Replacements in an antibody Fv against SpoVG

The target is the bacterial putative septation protein SpoVG: MQITDVKIRKVATEGRMKALASITLDHEFVVHDLRIIEGSSGLFVAMPSKRTPEGIFRDIAHPINGEMRQKVEAAVLETYSNMDVEILDPQHVSYGTHE

The starting Fv, with heavy (HC) and light (LC) chains each numbered sequentially: VH: EVQLVQSGAEVKKPGASVKVSCKASGYTFTDGDMYWVRQAPGQGLEWIGEIWPRYHHLNFNEKFKSRATLTVDTSTSTAYLELSSLRSEDTAVYYCARYDFEHYWGQGTLVTVSS VL: DIQMTQSPSSLSASVGDRVTITCKASQNIGNSLAWFQQKPGKAPKGLIRSASTLNSGVPSRFSGSGSGTDFTLTISSLQPEDFATYYCQQGYNGTMTFGQGTKVEIK

All structures and binding effects here are computed estimates that await experimental confirmation.

Trial 1 is HC D33E+W52F+Y99W. Predicted verdict: stabilizing for binding. The longer HC E33 keeps the hydrogen bonds to target S40 and adds packing there. HC W99 gives up hydrogen bonds to target R16 and E38 but spreads its broad ring over E38, G39 and S40. The smaller HC F52 retains target R16 and F44, losing I37 and G39. No single replacement can be credited, and all three enter the working design.

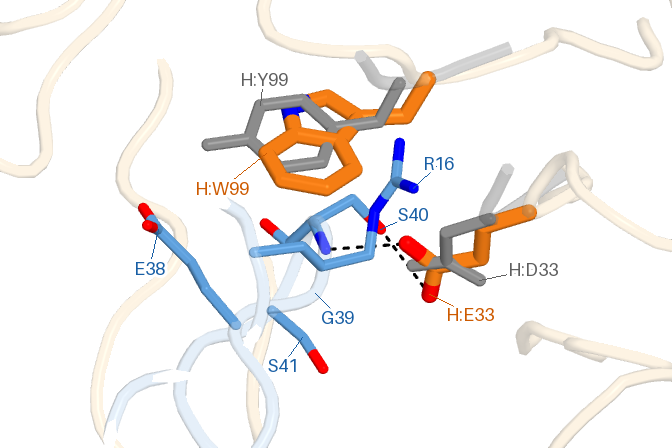
HC Y99W and D33E, old side chains gray and new ones orange, with target R16, E38, G39 and S40 in blue. The close-ups each come from a single predicted structure, whose polar contacts are dashed; only those that persist from model to model count as bonds in the text.

In trial 2, the sequence containing HC F101Y is predicted to bind more tightly. The phenylalanine rests against target R16, whereas the tyrosine lies against target E38 and hydrogen-bonds to it. Offering that carboxylate a hydroxyl probably explains the gain. The replacement is kept.

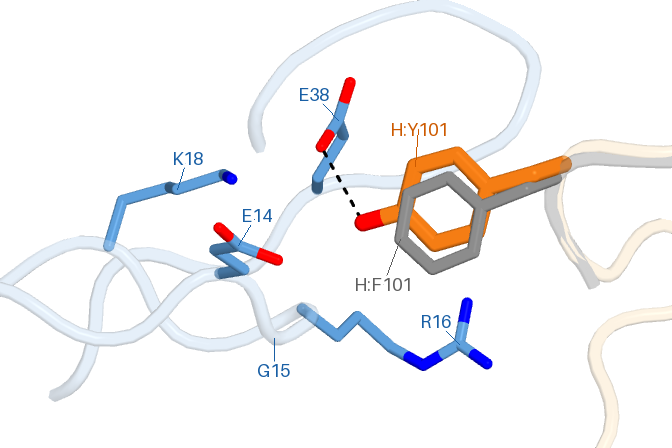
HC F101Y with target G15, R16, K18 and E38.

Trial 3, HC P53W, is annotated as about neutral for predicted affinity. Proline has no steady target contact, and even the bulky tryptophan only grazes target I56. The working design keeps proline.

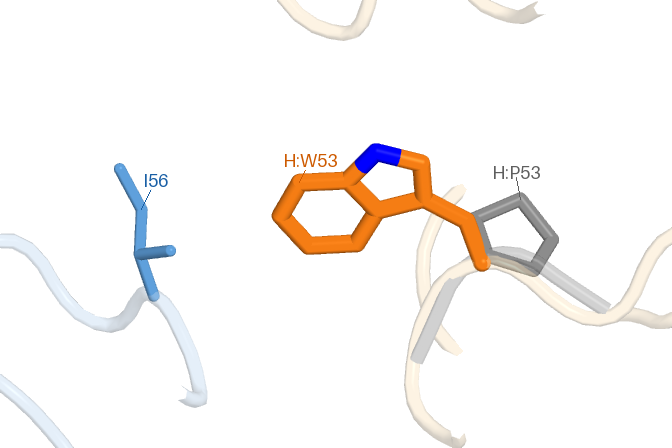
HC P53W with target I56.

For the complex in trial 4, HC Y55F+D100Q sharply reduces computed affinity. HC F55 still covers target I37, F44 and A46 and adds R35. HC D100 forms a salt bridge with target R16, which the neutral glutamine hardly reaches. The lost charge pair is the likelier cause. Neither replacement is kept.

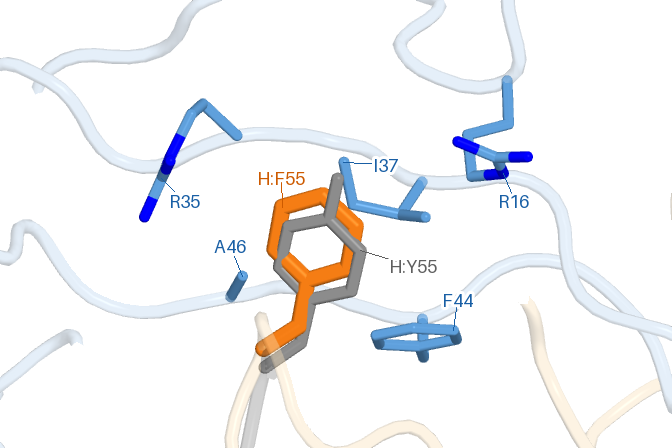
HC Y55F with target R35, I37, F44 and A46.

With HC W99F+Y101L in trial 5, the predicted interaction is severely undermined. The old residues cover target E38 to S40 and hydrogen-bond to E38. A smaller ring and a missing hydroxyl could weaken that hold, but the variant cannot be placed reliably, so its contacts are unknown. It is dropped.

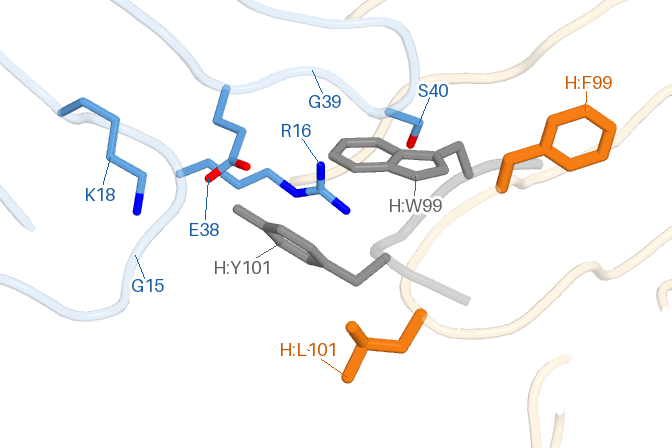
HC W99F+Y101L with target R16, E38, G39 and S40.

In trial 6, modelled binding after HC E33D+Y55F+Y101G falls far below the working design. HC D33 and F55 preserve the earlier contacts. Glycine removes the ring and hydroxyl from target E38, and HC D100 loses its salt bridge to target R16, although HC W99 now meets that arginine. These losses plausibly drive the decline, and the set is discarded.

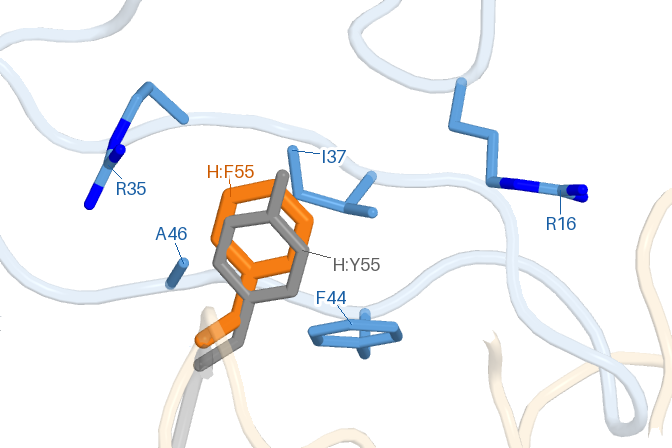
HC Y55F beside target R35, I37, F44 and A46.

Trial 7 is HC Y55F alone. Predicted verdict: roughly neutral for binding. Either ring sits against target I37, F44 and A46, so the hydroxyl appears dispensable on this hydrophobic patch. This points to the accompanying replacements as the trouble in trials 4 and 6. Tyrosine stays.

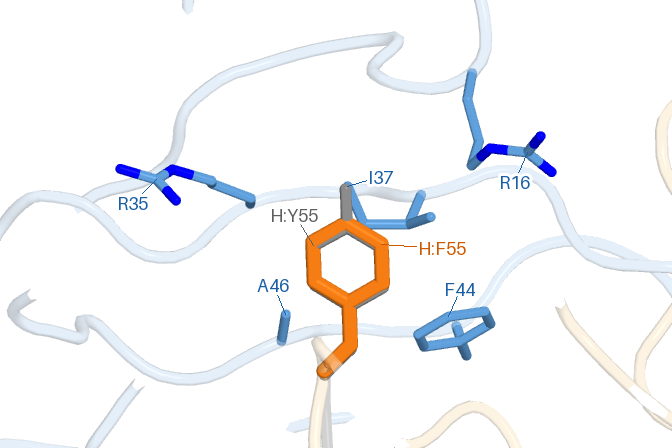
HC Y55F with target I37, F44 and A46.

In trial 8, the sequence containing HC H56N + LC Y92N is expected to bind more tightly. HC N56 loses histidine's packing against target F57 but keeps the hydrogen bonds to the F57 backbone and to target D59. LC Y92 only skims target S41 and G42, while LC N92 makes a backbone-to-backbone hydrogen bond with S41, a possible source of the gain. Elsewhere, HC Y35 leaves target S40 and HC R54 nears the like-charged target R35. Both replacements join the working design, their separate effects unresolved.

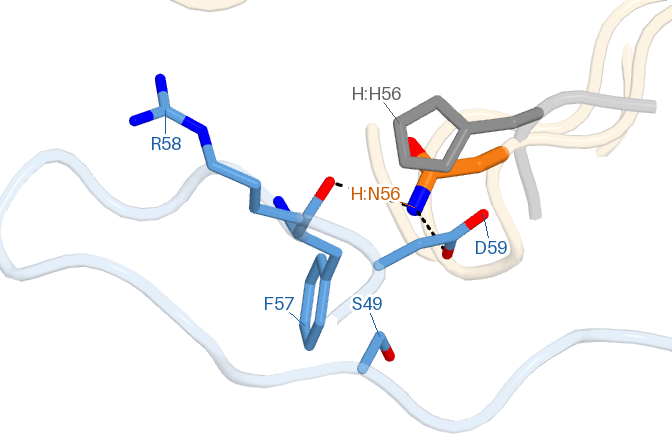
HC H56N with target F57, R58 and D59.

Trial 9, HC Y55Q+W99E, is annotated as strongly reducing predicted affinity. HC Q55 still meets target I37, F44 and A46, but with a polar side chain. HC E99 gains a salt bridge to target R16 and abandons the packing along target E38 to S40, while HC F52 loses R16. The new charge pair apparently cannot make up for removing the rings. The variant is dropped.

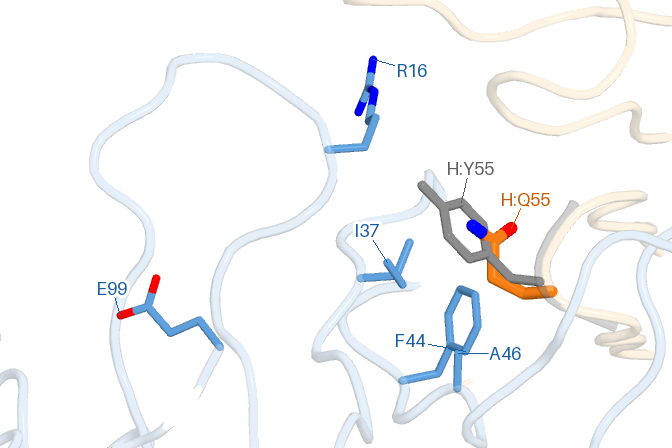
HC Y55Q with target I37, F44 and A46.

For the complex in trial 10, HC R54A+Y55R greatly lowers computed affinity. No dependable binding geometry emerges. Alanine removes a side chain that leans on target F57, and arginine would bring charge to the patch of target I37, F44 and A46. Either could be responsible, and neither is kept.

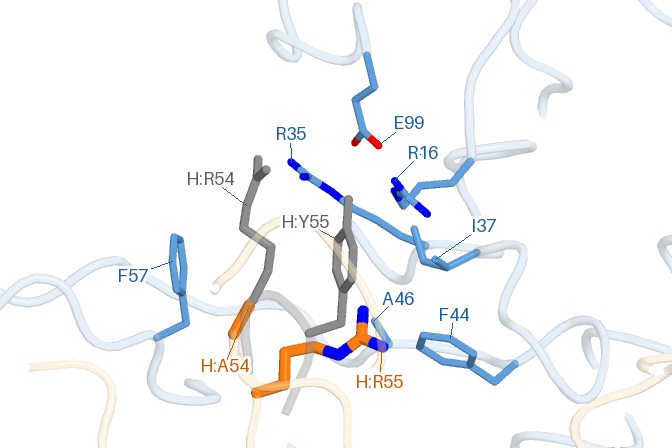
HC R54A+Y55R laid onto the earlier design's pose, with target R35, I37, F44, A46 and F57.

With LC G94R in trial 11, the predicted interaction is essentially undisturbed. The backbone hydrogen bond to target S41 survives, and arginine adds packing and a salt bridge with target E73. The cost of desolvating and ordering a long side chain may cancel that benefit. Glycine stays.

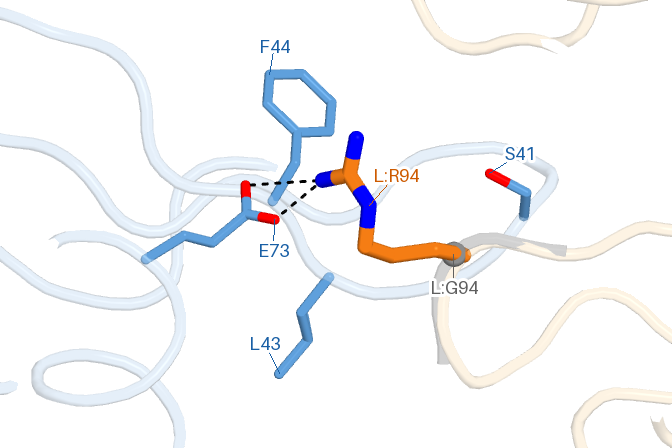
LC G94R with target S41 and E73.

In trial 12, modelled binding after HC E33D+Y55F+W99D moves downward. HC D99 pairs with target R16 and still touches S40, but HC D100 loses its own bridge to R16. HC positions 99 and 101 no longer lie against target E38, and HC 33 and 99 let go of target G39, while HC F55 holds its patch. The variant seems to shed packing merely to relocate a salt bridge, and is set aside.

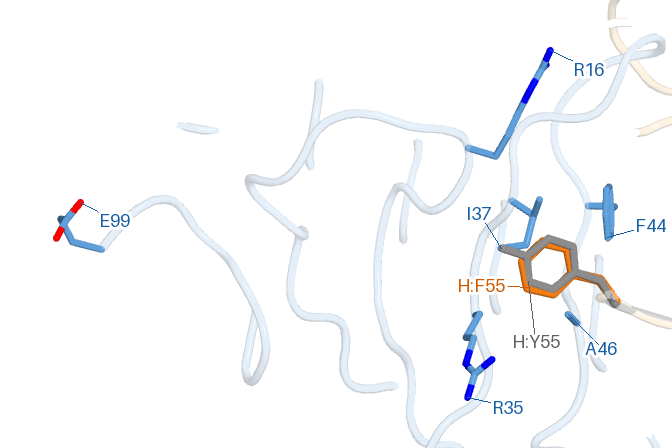
HC Y55F near target R16, R35, I37, F44 and A46.

Trial 13 is LC G91S. Predicted verdict: destabilizing for binding. Glycine only brushes the target's S40 to G42 loop. Serine presses against target S41 and gains a backbone hydrogen bond with G42, but LC N92 and T95 lose theirs with S41. Even a small side chain may disturb how the loops fit together. Glycine is retained.

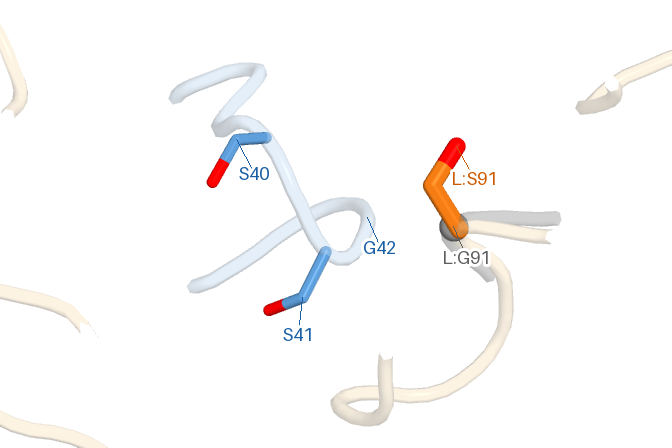
LC G91S with target S40, S41 and G42.

In trial 14, the sequence containing HC E50D is predicted to bind far more loosely. Glutamate hydrogen-bonds to target S40 and S41, whereas aspartate reaches only S41. HC N59 also loses its bond to that serine, and a new one from HC Y101 to the target G15 backbone does not compensate. With charge unchanged, reach seems decisive. Glutamate stays.

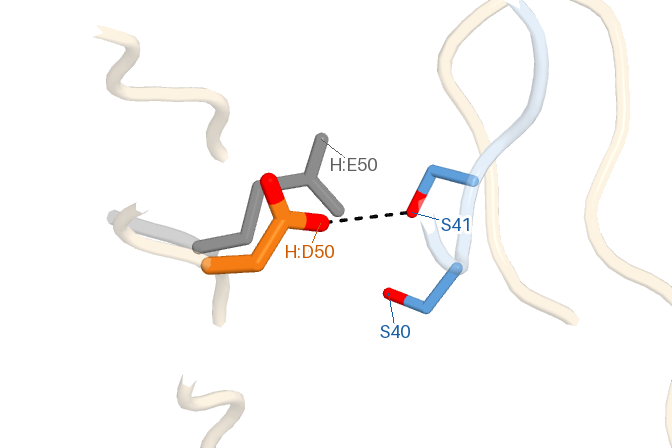
HC E50D with target S40 and S41.

Trial 15, LC G91R, is annotated as strongly reducing computed affinity. Where glycine makes little contact, arginine forms a salt bridge with target E38, hydrogen-bonds to the G39 backbone and lies against S40. As with serine, LC N92 loses its backbone bond to target S41. Crowding is plausible, but the contacts, mostly gains, do not explain so large a drop. The replacement is not kept.

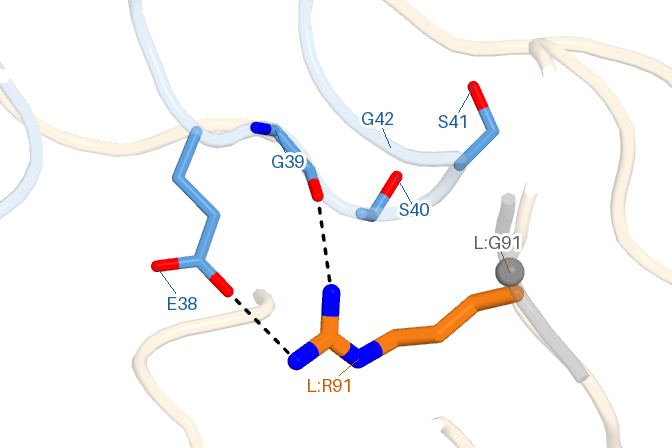
LC G91R with target E38, G39, S40 and S41.

For the complex in trial 16, HC Y55R + LC N93D markedly lowers predicted affinity, a large loss that leaves no trustworthy structure. LC N93 has only glancing contact with target S41 and G42, so suspicion falls on the charge replacing the ring at HC 55, shared with trial 10 but not tested alone. The working design is unchanged.

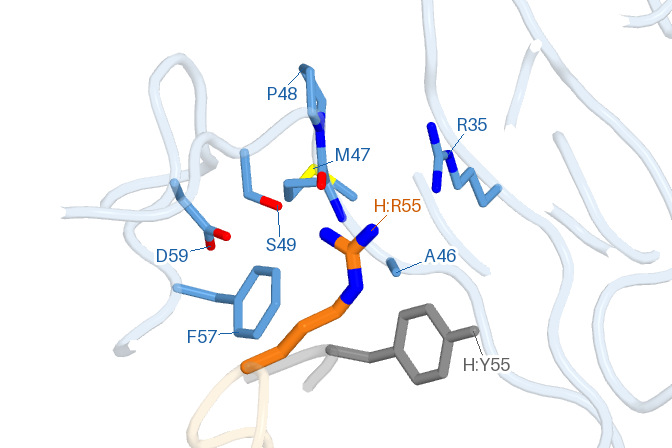
HC Y55R laid onto the earlier design's pose, with target R35, A46, F57 and D59.

With HC D31Y+R54K+D100N in trial 17, the modelled interaction is heavily undermined. HC 31 trades a faint touch on target R16 for packing against target F57, and HC K54 keeps F57 without the close approach to target R35. HC N100 reduces the salt bridge with R16 to a hydrogen bond. This echoes trial 4, although the binder also shifts position, which blurs attribution. The set is dropped.

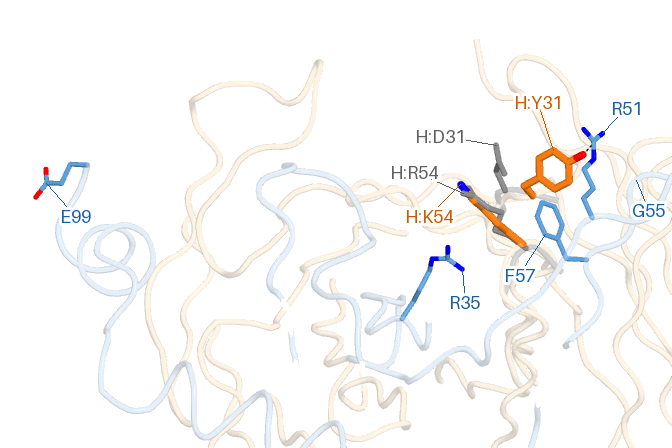
HC R54K and D31Y with target R35, R51, G55 and F57.

The best design carries HC D33E+W52F+H56N+Y99W+F101Y and LC Y92N, and is predicted to bind far better than the start: VH: EVQLVQSGAEVKKPGASVKVSCKASGYTFTDGEMYWVRQAPGQGLEWIGEIFPRYNHLNFNEKFKSRATLTVDTSTSTAYLELSSLRSEDTAVYYCARWDYEHYWGQGTLVTVSS VL: DIQMTQSPSSLSASVGDRVTITCKASQNIGNSLAWFQQKPGKAPKGLIRSASTLNSGVPSRFSGSGSGTDFTLTISSLQPEDFATYYCQQGNNGTMTFGQGTKVEIK

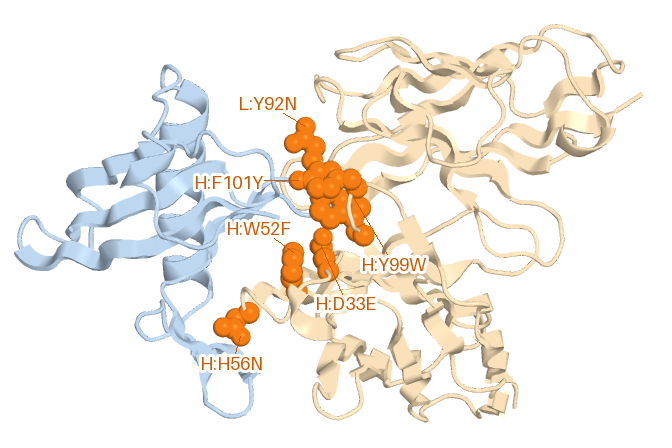
The final complex, with the target pale blue, the binder pale orange and side chains that differ from the start as orange spheres.

The predictions favor a binder that fits closely around target E38 to G42. That means a broad ring at HC 99, a tyrosine at HC 101 to hydrogen-bond to target E38, and carboxylates at HC 33 and 50 for the target's serines, with glutamate's full length at HC 50. Glycine at LC 91 appears to let the neighboring backbone bond to target S41. Beyond this loop, they favor an acid at HC 100 facing target R16, tyrosine or phenylalanine at HC 55 over target I37, F44 and A46, and a polar residue such as asparagine at HC 56 for target D59 and the F57 backbone.

They disfavor shortening HC E50 or adding a side chain at LC 91. On the less direct evidence of combined replacements, they also disfavor neutralizing HC D100, shrinking HC W99 or Y101, and putting glutamine or arginine at HC 55. None of the variants with a new salt bridge improves predicted binding, so such pairs look like a poor exchange for existing packing and backbone hydrogen bonds.